The starting design was an antibody Fv that sat against a helical face of a fungal NTF2-related export protein, with its CDR-H3 loop reaching a neighbouring strand. All structures and binding effects described here were computed, not measured.

Target sequence: MANSLKEHVDTSSKGADAFVGIYYQLFDTQRPVLNRVYRDTSAILWNGNAFNGIGPFSEFYNKLSSSEHTVNAYDCHPLPTSTAPGTPGSMILNVSGTVKYSNESSARHFSQSFILSPDPTNGSFYVWSDCFRFV

Starting design: VH: EVQLVQSGAEVKKPGSSVKVSCKASGGTFRNLTISWVRQAPGQGLEWMGVIIPVFGKTNYAQKFQGRVTITADESTSTAYMELSSLRSEDTAVYYCARGILALTWDSGIDYWGQGTLVTVSS VL: NFMLTQPHSVSESPGKTVTISCTRSSGSIGDDYLQWYQQRPGSAPTTVIYDDIYRFSGVPDRFSGSIDSSSNSASLTISGLKTEDEADYYCQSFDSSTNSYVFGGGTKLTVL

Here is the predicted structure of the unmutated complex.
């Protein structure tokens, strides 16, 4: 079943394209909408600051100055089914780029890794894990 | 800007099928989810189903399961809703509607098509 | 699965404040995000409030959304009421048990 792995990589690539295509745009223009891509169970690390779930994390990011992200590159890879709890079709998504905050004079480079998992009840993808760092 | 343009009004006989199109412009079709919502004359809004075009995955309201088929053609940036076994109570305006988030069914709607009147009469 | 119940109609004078309720029949109103849509006569709906309280782009700040856990309801409040606000208003939430959007029955707002 070599076609099964190729199909998972193709699906992950399409999902990554779609996610990256809207995530940073919404972060810059309608940030609160992104509450919907996280869950109370999401594990977030933002420049070494841990957040357990969307509640504390959304309080944090809604207070950040307005931002302008530019994505330079991204890659994705499907996770083996044994590593994501109860949900085949999870993927790792790595993004690099820059972000400029309105209260700063220059852009900062960033690296961000997501684990995106399908919700077993409705099949919507959500952020299972998010790790962001200025670089 | 993103616009959703739907096909024209149709008159159908009971027992037939109708297929309404919804062409998205001004954005990347891959980044959209498309819902279909209908409104019978003088009635409220009724959700029919959704597609995530990037995966071709669909979810249908229980009431329409088995009669509705939602599809998408990425090459033409067009979504379709087909409703079969039409009855007089299927007379309604049918709207396509864009979700804000690409990968989730439960996103809010930000843009609505102009609506397509489907009349089912003998 | 649950239903969202809205009053059939409400009315108020220009310049005043009106509140349109949306009551959830089972489960908690706070379990799922709630949207508000406006539909003027002869037109497609437009989005006013998303995710309980956030105004969509271009919506005047006299429109606000809120959640009341004690009455298990959401509210759309329109202050400084204008004649152009005369429309039908629908709330909408998501029911994960049926994997479906749920709309309220709609409320006709008349501005006298």
């Amino acid at each position: 079943m070599a076609n099964s792995l190729k199909e998972h990589v193709d699906t992950s690539s399409k999902g990554a394209d779609a996610f990256v295509g809207i995530y940073y745009q919404l972060f810059d223009t309608q940030r609160p909408v992104l509450n919907r891509v996280y869950r109370d169970t999401s594990a977030i690390l933002w420049n070494g600051n841990a957040f357990n779930g969307i509640g504390p994390f959304s309080e944090f990011y809604n207070k950040l100055s307005s931002s302008e992200h530019t994505v330079n590159a991204y890659d994705c890879h499907p996770l083996p089914t044994s590593t994501a709890p109860g949900t085949p079709g999870s993927m790792i998504l790595n993004v690099s780029g820059t972000v400029k905050y309105s209260n700063e004079s220059s852009a900062r480079h960033f690296s961000q890794s997501f684990i995106l998992s399908p919700d077993p009840t409705n099949g919507s993808f959500y952020v299972w894990s998010d790790c962001f760092r200025f670089v | 800007e993103v616009q959703l343009v739907q096909s024209g009004a149709e008159v159908k006989k009971p027992g037939s099928s109708v297929k309404v199109s919804c062409k998205a412009s001004g954005g990347t079709f891959r980044n959209l989810t498309i819902s279909w919502v209908r409104q019978a004359p003088g009635q409220g809004l009724e959700w029919m189903g959704v597609i995530i075009p990037v995966f071709g995955k669909t979810n249908y309201a229980q009431k329409f399961q088995g009669r509705v088929t939602i599809t998408a053609d990425e090459s033409t940036s067009t979504a379709y809703m087909e409703l079969s076994s039409l009855r007089s109570e299927d007379t309604a305006v049918y709207y396509c509607a864009r979700g804000i988030l690409a990968l989730t069914w439960d996103s809010g709607i930000d843009y609505w098509g102009q609506g397509t009147l489907v009349t089912v009469s003998s | 699965n649950f239903m969202l119940t809205q009053p059939h109609s409400v009315s108020e004078s220009p310049g005043k404040t009106v509140t349109i309720s949306c009551t959830r029949s089972s489960g908690s109103i706070g379990d799922d995000y709630l949207q508000w849509y406006q539909q003027r006569p002869g037109s497609a709906p437009t989005t006013v409030i998303y995710d309980d309280i956030y105004r969509f782009s271009g919506v005047p700040d006299r429109f606000s959304g809120s959640i009341d856990s004690s009455s298990n309801s959401a509210s759309l409040t329109i202050s400084g009421l204008k004649t152009e606000d005369e429309a039908d208003y629908y709330c909408q939430s998501f029911d994960s048990s049926t994997n479906s959007y749920v709309f309220g029955g709609g409320t006709k707002l008349t501005v006298l």

Residues are numbered sequentially along each chain, not by an antibody scheme. Heavy-chain N31, V54 and F55 lay along the target helix running through T11 to I22. Heavy-chain I100 to L103 covered a largely hydrophobic surface, while L103, T104 and W105 hydrogen-bonded to the target segment from N122 to F125. Target R36 formed salt bridges with heavy-chain D106 and light-chain D51.

## Heavy-chain F55A

The heavy-chain F55A mutant was predicted to bind far worse than the starting design, which remained the parent. The phenylalanine in CDR-H2 had rested against target T11, G15 and F125, and without it no reliable pose emerged. A methyl group probably could not fill the space the ring had occupied between helix and strand.

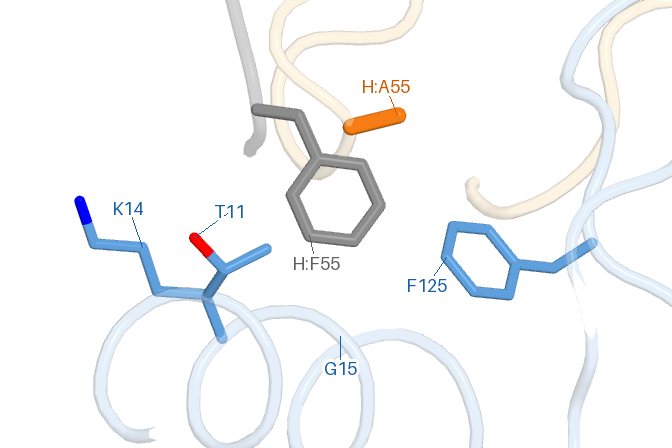
Heavy-chain F55A is laid onto the parent's pose, with the old side chain gray, the new one orange, and target T11, K14, G15 and F125 blue. The close-ups each come from a single predicted structure, whose polar contacts are dashed; the description keeps to bonds found in a majority of the models.

## Light-chain L34Y and F56P

Together, light-chain L34Y and F56P improved predicted binding, and this mutant became the parent. Position 34 made no persistent target contact as either residue, and proline gave up the phenylalanine's contact with target Q30. Elsewhere, heavy-chain K57 and N59 reached target G123 and N122, while some helix contacts disappeared. These shifts do not clearly explain the gain, and neither swap was tested alone.

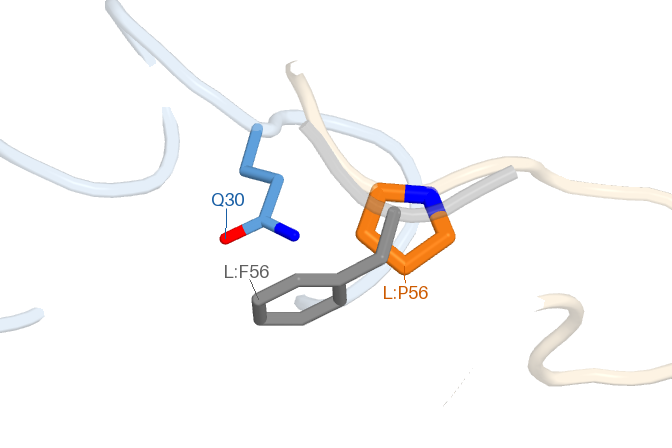
Light-chain F56P is shown beside target Q30.

## Heavy-chain L32Y

With heavy-chain L32Y, the antibody was predicted to bind better, and the swap was carried forward. Leucine at this CDR-H1 position had made no lasting contact, whereas tyrosine lay against target I22. Its neighbour, heavy-chain N31, shifted from target I22 to G21 and hydrogen-bonded to the backbone there. The longer aromatic side chain plausibly covered hydrophobic surface beyond leucine's reach.

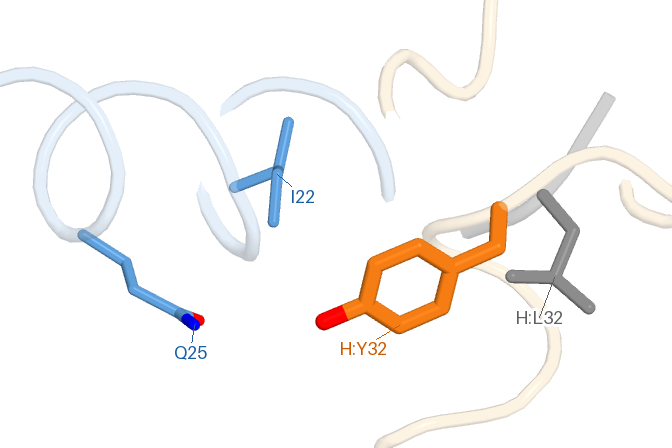
Heavy-chain L32Y is shown with target I22 and Q25.

## Heavy-chain L103D and G108A

Combining heavy-chain L103D and G108A in CDR-H3 greatly reduced predicted binding, so the parent was kept. The leucine had nestled against target G15 and F125, and the glycine had only grazed target R36. The mutant could not be placed with confidence. Burying a carboxylate in a nonpolar site was the likelier problem, although the swaps were not separated.

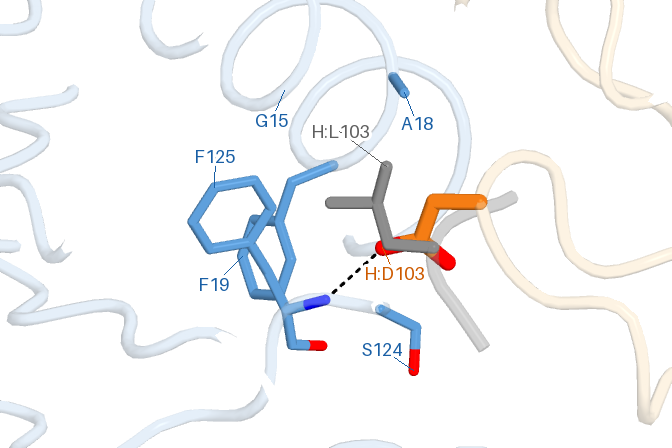
Heavy-chain L103D is shown among target G15, A18, F19, S124 and F125.

## Heavy-chain N31H and L103F

The mutant carrying heavy-chain N31H and L103F was predicted to bind worse and was set aside. Histidine touched target A18, G21 and I22 but lacked asparagine's hydrogen bond to G21. Phenylalanine kept the backbone bond to target F125 and added contacts with A18 and F19, while heavy-chain W105 lost its bond to target S124. The broader packing may have come at the cost of hydrogen-bond geometry.

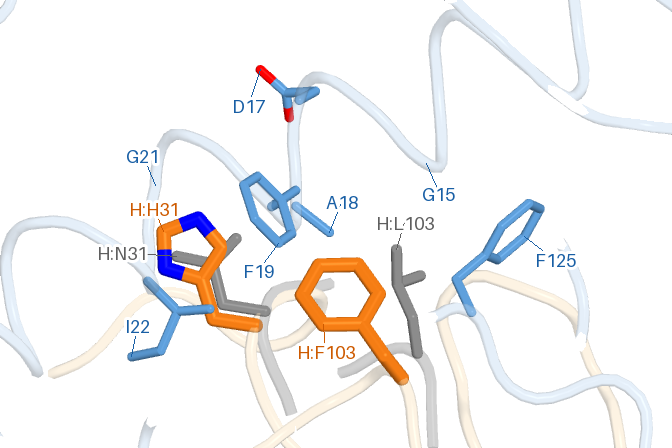
Heavy-chain L103F and N31H are shown with target G15, A18, F19, G21, I22 and F125.

## Heavy-chain W105N

Predicted binding was sharply reduced by heavy-chain W105N, which was not kept. The CDR-H3 tryptophan had leaned on target N122 and hydrogen-bonded to that residue's backbone, while its own backbone bonded to target S124. The mutant had no dependable pose. Asparagine can also donate a hydrogen bond, but presumably lacked the reach and broad surface of the indole ring.

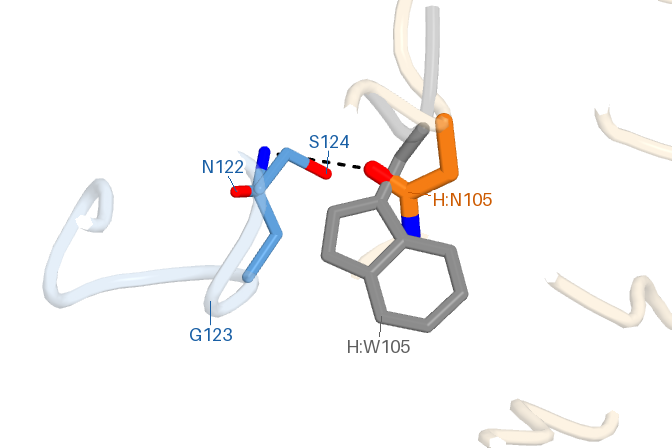
Heavy-chain W105N is shown beside target N122, G123 and S124.

## Heavy-chain N31Y and W105H

Heavy-chain N31Y with W105H gave a mutant predicted to bind far worse, leaving the parent in place. The original residues had hydrogen-bonded to the backbones of target G21 and N122, respectively, and the new arrangement was too uncertain to interpret. Given the W105N result, losing tryptophan was the more probable cause, even though histidine also offers an aromatic ring.

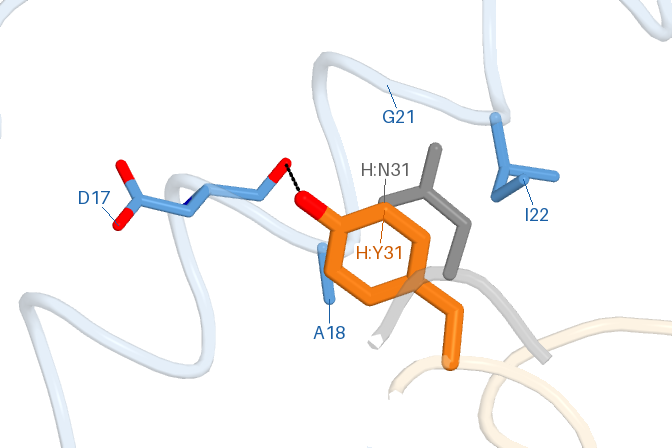
Heavy-chain N31Y is shown with target D17, A18, G21 and I22.

## Heavy-chain L103A

The single swap heavy-chain L103A greatly reduced predicted binding and was dropped. Alanine merely brushed target N122, G123 and S124, losing both leucine's packing against G15 and F125 and the backbone hydrogen bond to F125. Since alanine has the same backbone groups, the leucine side chain had probably held the loop where that bond could form.

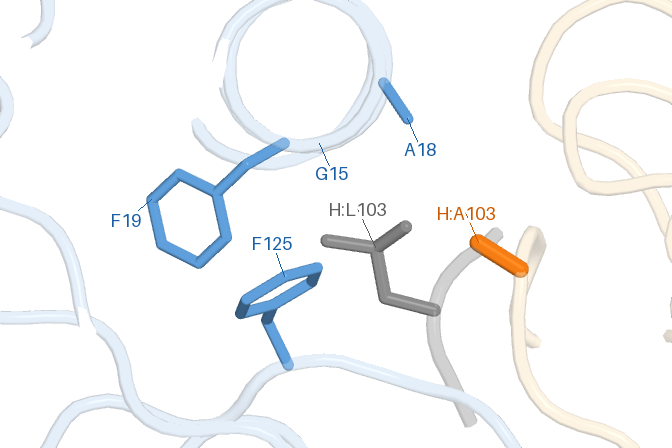
Heavy-chain L103A is shown among target G15, A18, F19 and F125.

## Heavy-chain L103F

On its own, heavy-chain L103F was predicted to bind worse, so leucine stayed. The backbone bond to target F125 survived, but the ring sat against F19, I22, V37 and F125 and no longer met G15. Taken with the alanine and aspartate mutants, this suggested a site that selected for shape as well as hydrophobicity.

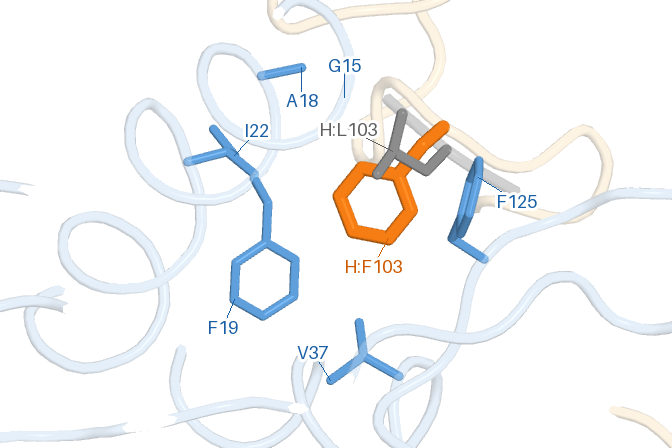
Heavy-chain L103F is shown among target G15, A18, F19, I22, V37 and F125.

## Heavy-chain G108V

Heavy-chain G108V improved predicted binding and gave the next parent. Where glycine had scarcely reached target R36, valine pressed against both V33 and R36. Its branched side chain may have filled a gap beside the arginine's nonpolar stem. The gain came despite heavy-chain N31 losing its hydrogen bond to target G21, and heavy-chain L101 losing contact with target L26 and V37.

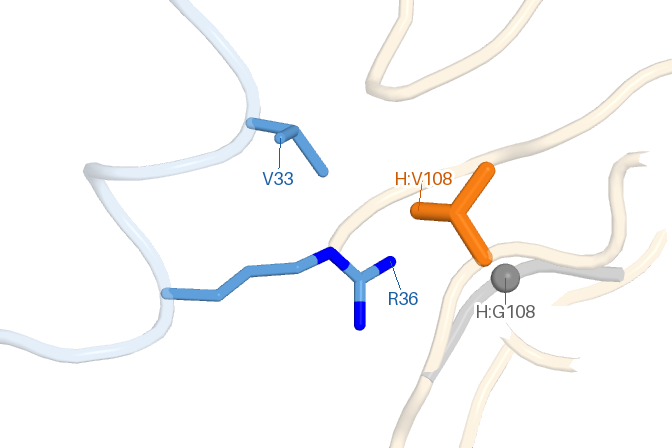
Heavy-chain G108V is shown beside target V33 and R36.

## Heavy-chain D106W

The heavy-chain D106W mutant was predicted to bind worse and was not adopted. This CDR-H3 position kept its backbone hydrogen bond to target R36, but exchanged the salt bridge to that arginine for packing against target N122. The added surface apparently did not repay the loss of charge pairing.

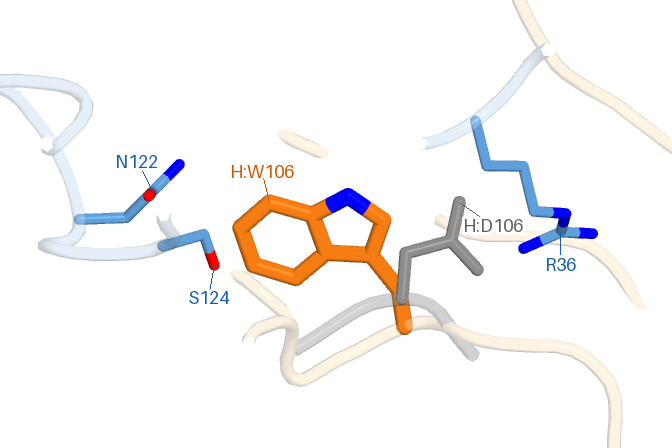
Heavy-chain D106W is shown with target R36, N122 and S124.

## Light-chain D51R

Light-chain D51R severely reduced predicted binding, and the parent stood. The CDR-L2 aspartate had lain against target R36 and formed a salt bridge with it, whereas the mutant yielded no trustworthy pose. Reversing the charge likely turned attraction into repulsion, and the longer side chain may also have crowded the site.

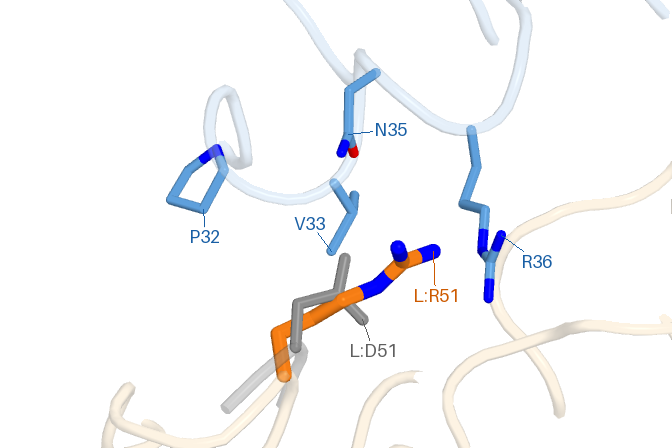
Light-chain D51R is shown near target P32, V33, N35 and R36.

## Heavy-chain N31Y and V108A

Predicted binding was essentially unchanged by heavy-chain N31Y with V108A, and neither was retained. Tyrosine added target A18 to the existing G21 and I22 contacts, and nearby heavy-chain R30 and Y32 engaged target D17 and Q25. Alanine lost target V33 and only skimmed R36. Gains in CDR-H1 may have offset losses in CDR-H3, or both swaps may have mattered little.

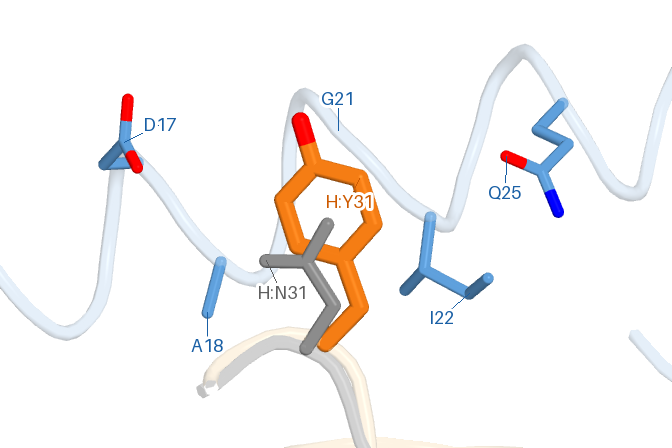
Heavy-chain N31Y is shown with target D17, A18, G21, I22 and Q25.

## Heavy-chain Y32D and V108I

With heavy-chain Y32D and V108I, the antibody was predicted to bind worse, and the pair was discarded. The tyrosine had only lightly touched target I22 and Q25 in this parent, and aspartate made no stable contact. Isoleucine preserved valine's contacts with target V33 and R36. Replacing a ring with a charge may have been costly, but strain from the larger isoleucine could not be excluded.

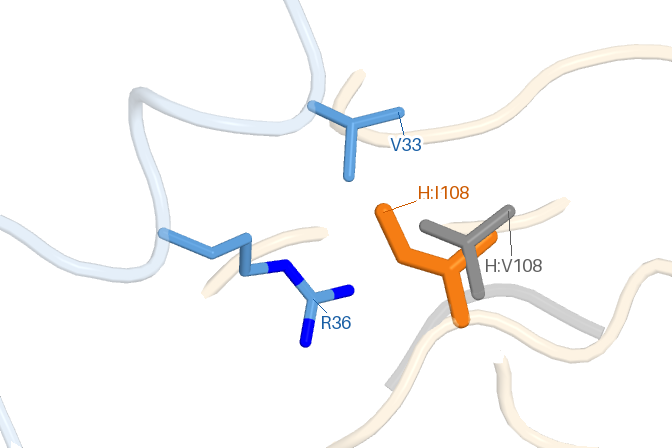
Heavy-chain V108I is shown beside target V33 and R36.

## Heavy-chain S107Y and V108A

Pairing heavy-chain S107Y with V108A greatly reduced predicted binding, so the parent was retained. Tyrosine settled against target R36, which serine had hardly touched, while alanine gave up valine's packing on V33 and R36. The contacts do not account for so large a drop. Because V108A had been tolerated alongside N31Y, the bulky tyrosine was a reasonable but unproven suspect.

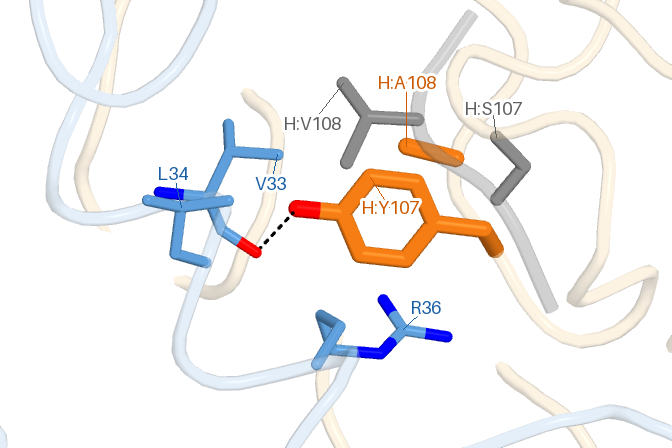
Heavy-chain V108A and S107Y are shown with target V33, L34 and R36.

## Heavy-chain N31D

The heavy-chain N31D mutant was predicted to bind about as well as the parent and did not replace it. Aspartate met target G21 and I22 just as asparagine had, and heavy-chain R30 gained a contact with target D17. The position seemed to accept a charge on a side chain of similar size.

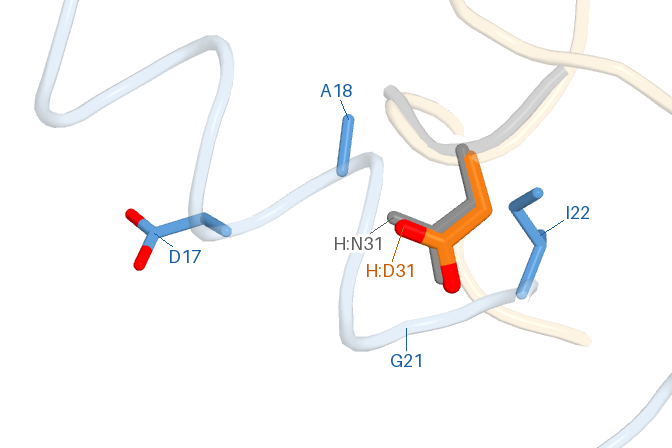
Heavy-chain N31D is shown with target D17, A18, G21 and I22.

## The final design and the target's preferences

The best design carried heavy-chain L32Y and G108V with light-chain L34Y and F56P, and was predicted to bind far better than the start.

Final design: VH: EVQLVQSGAEVKKPGSSVKVSCKASGGTFRNYTISWVRQAPGQGLEWMGVIIPVFGKTNYAQKFQGRVTITADESTSTAYMELSSLRSEDTAVYYCARGILALTWDSVIDYWGQGTLVTVSS VL: NFMLTQPHSVSESPGKTVTISCTRSSGSIGDDYYQWYQQRPGSAPTTVIYDDIYRPSGVPDRFSGSIDSSSNSASLTISGLKTEDEADYYCQSFDSSTNSYVFGGGTKLTVL

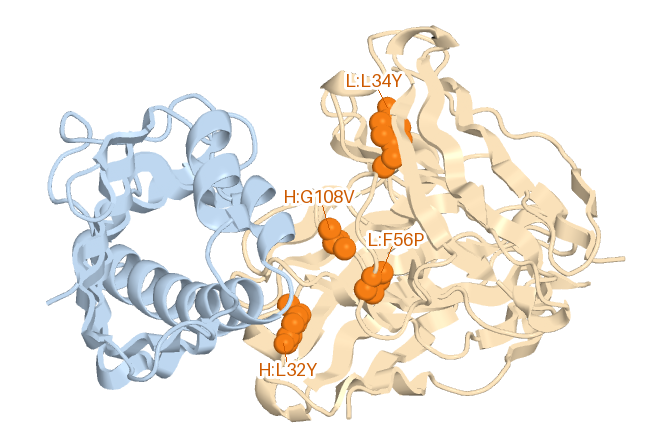
The final complex is shown with the target pale blue, the antibody pale orange, and side chains that differ from the start as orange spheres.

The predictions favored well-fitted hydrophobic side chains around target G15 and F125: an aromatic ring at heavy-chain 55, and leucine at heavy-chain 103 with its backbone bonded to the strand. They also favored tryptophan at heavy-chain 105 against target N122, and acidic residues at heavy-chain 106 and light-chain 51 around target R36. Tyrosine at heavy-chain 32 and valine at heavy-chain 108 added to predicted binding, while light-chain Y34 and P56 were supported only as a pair. Heavy-chain 31 appeared more permissive.

By the same predictions, the changes to avoid were shrinking heavy-chain F55, L103 or W105, enlarging L103 to phenylalanine, and removing or reversing the negative charges beside target R36. Less certainly, since they came only in paired swaps, aspartate at heavy-chain 32 or 103 and a bulky ring at heavy-chain 107 were also disfavored.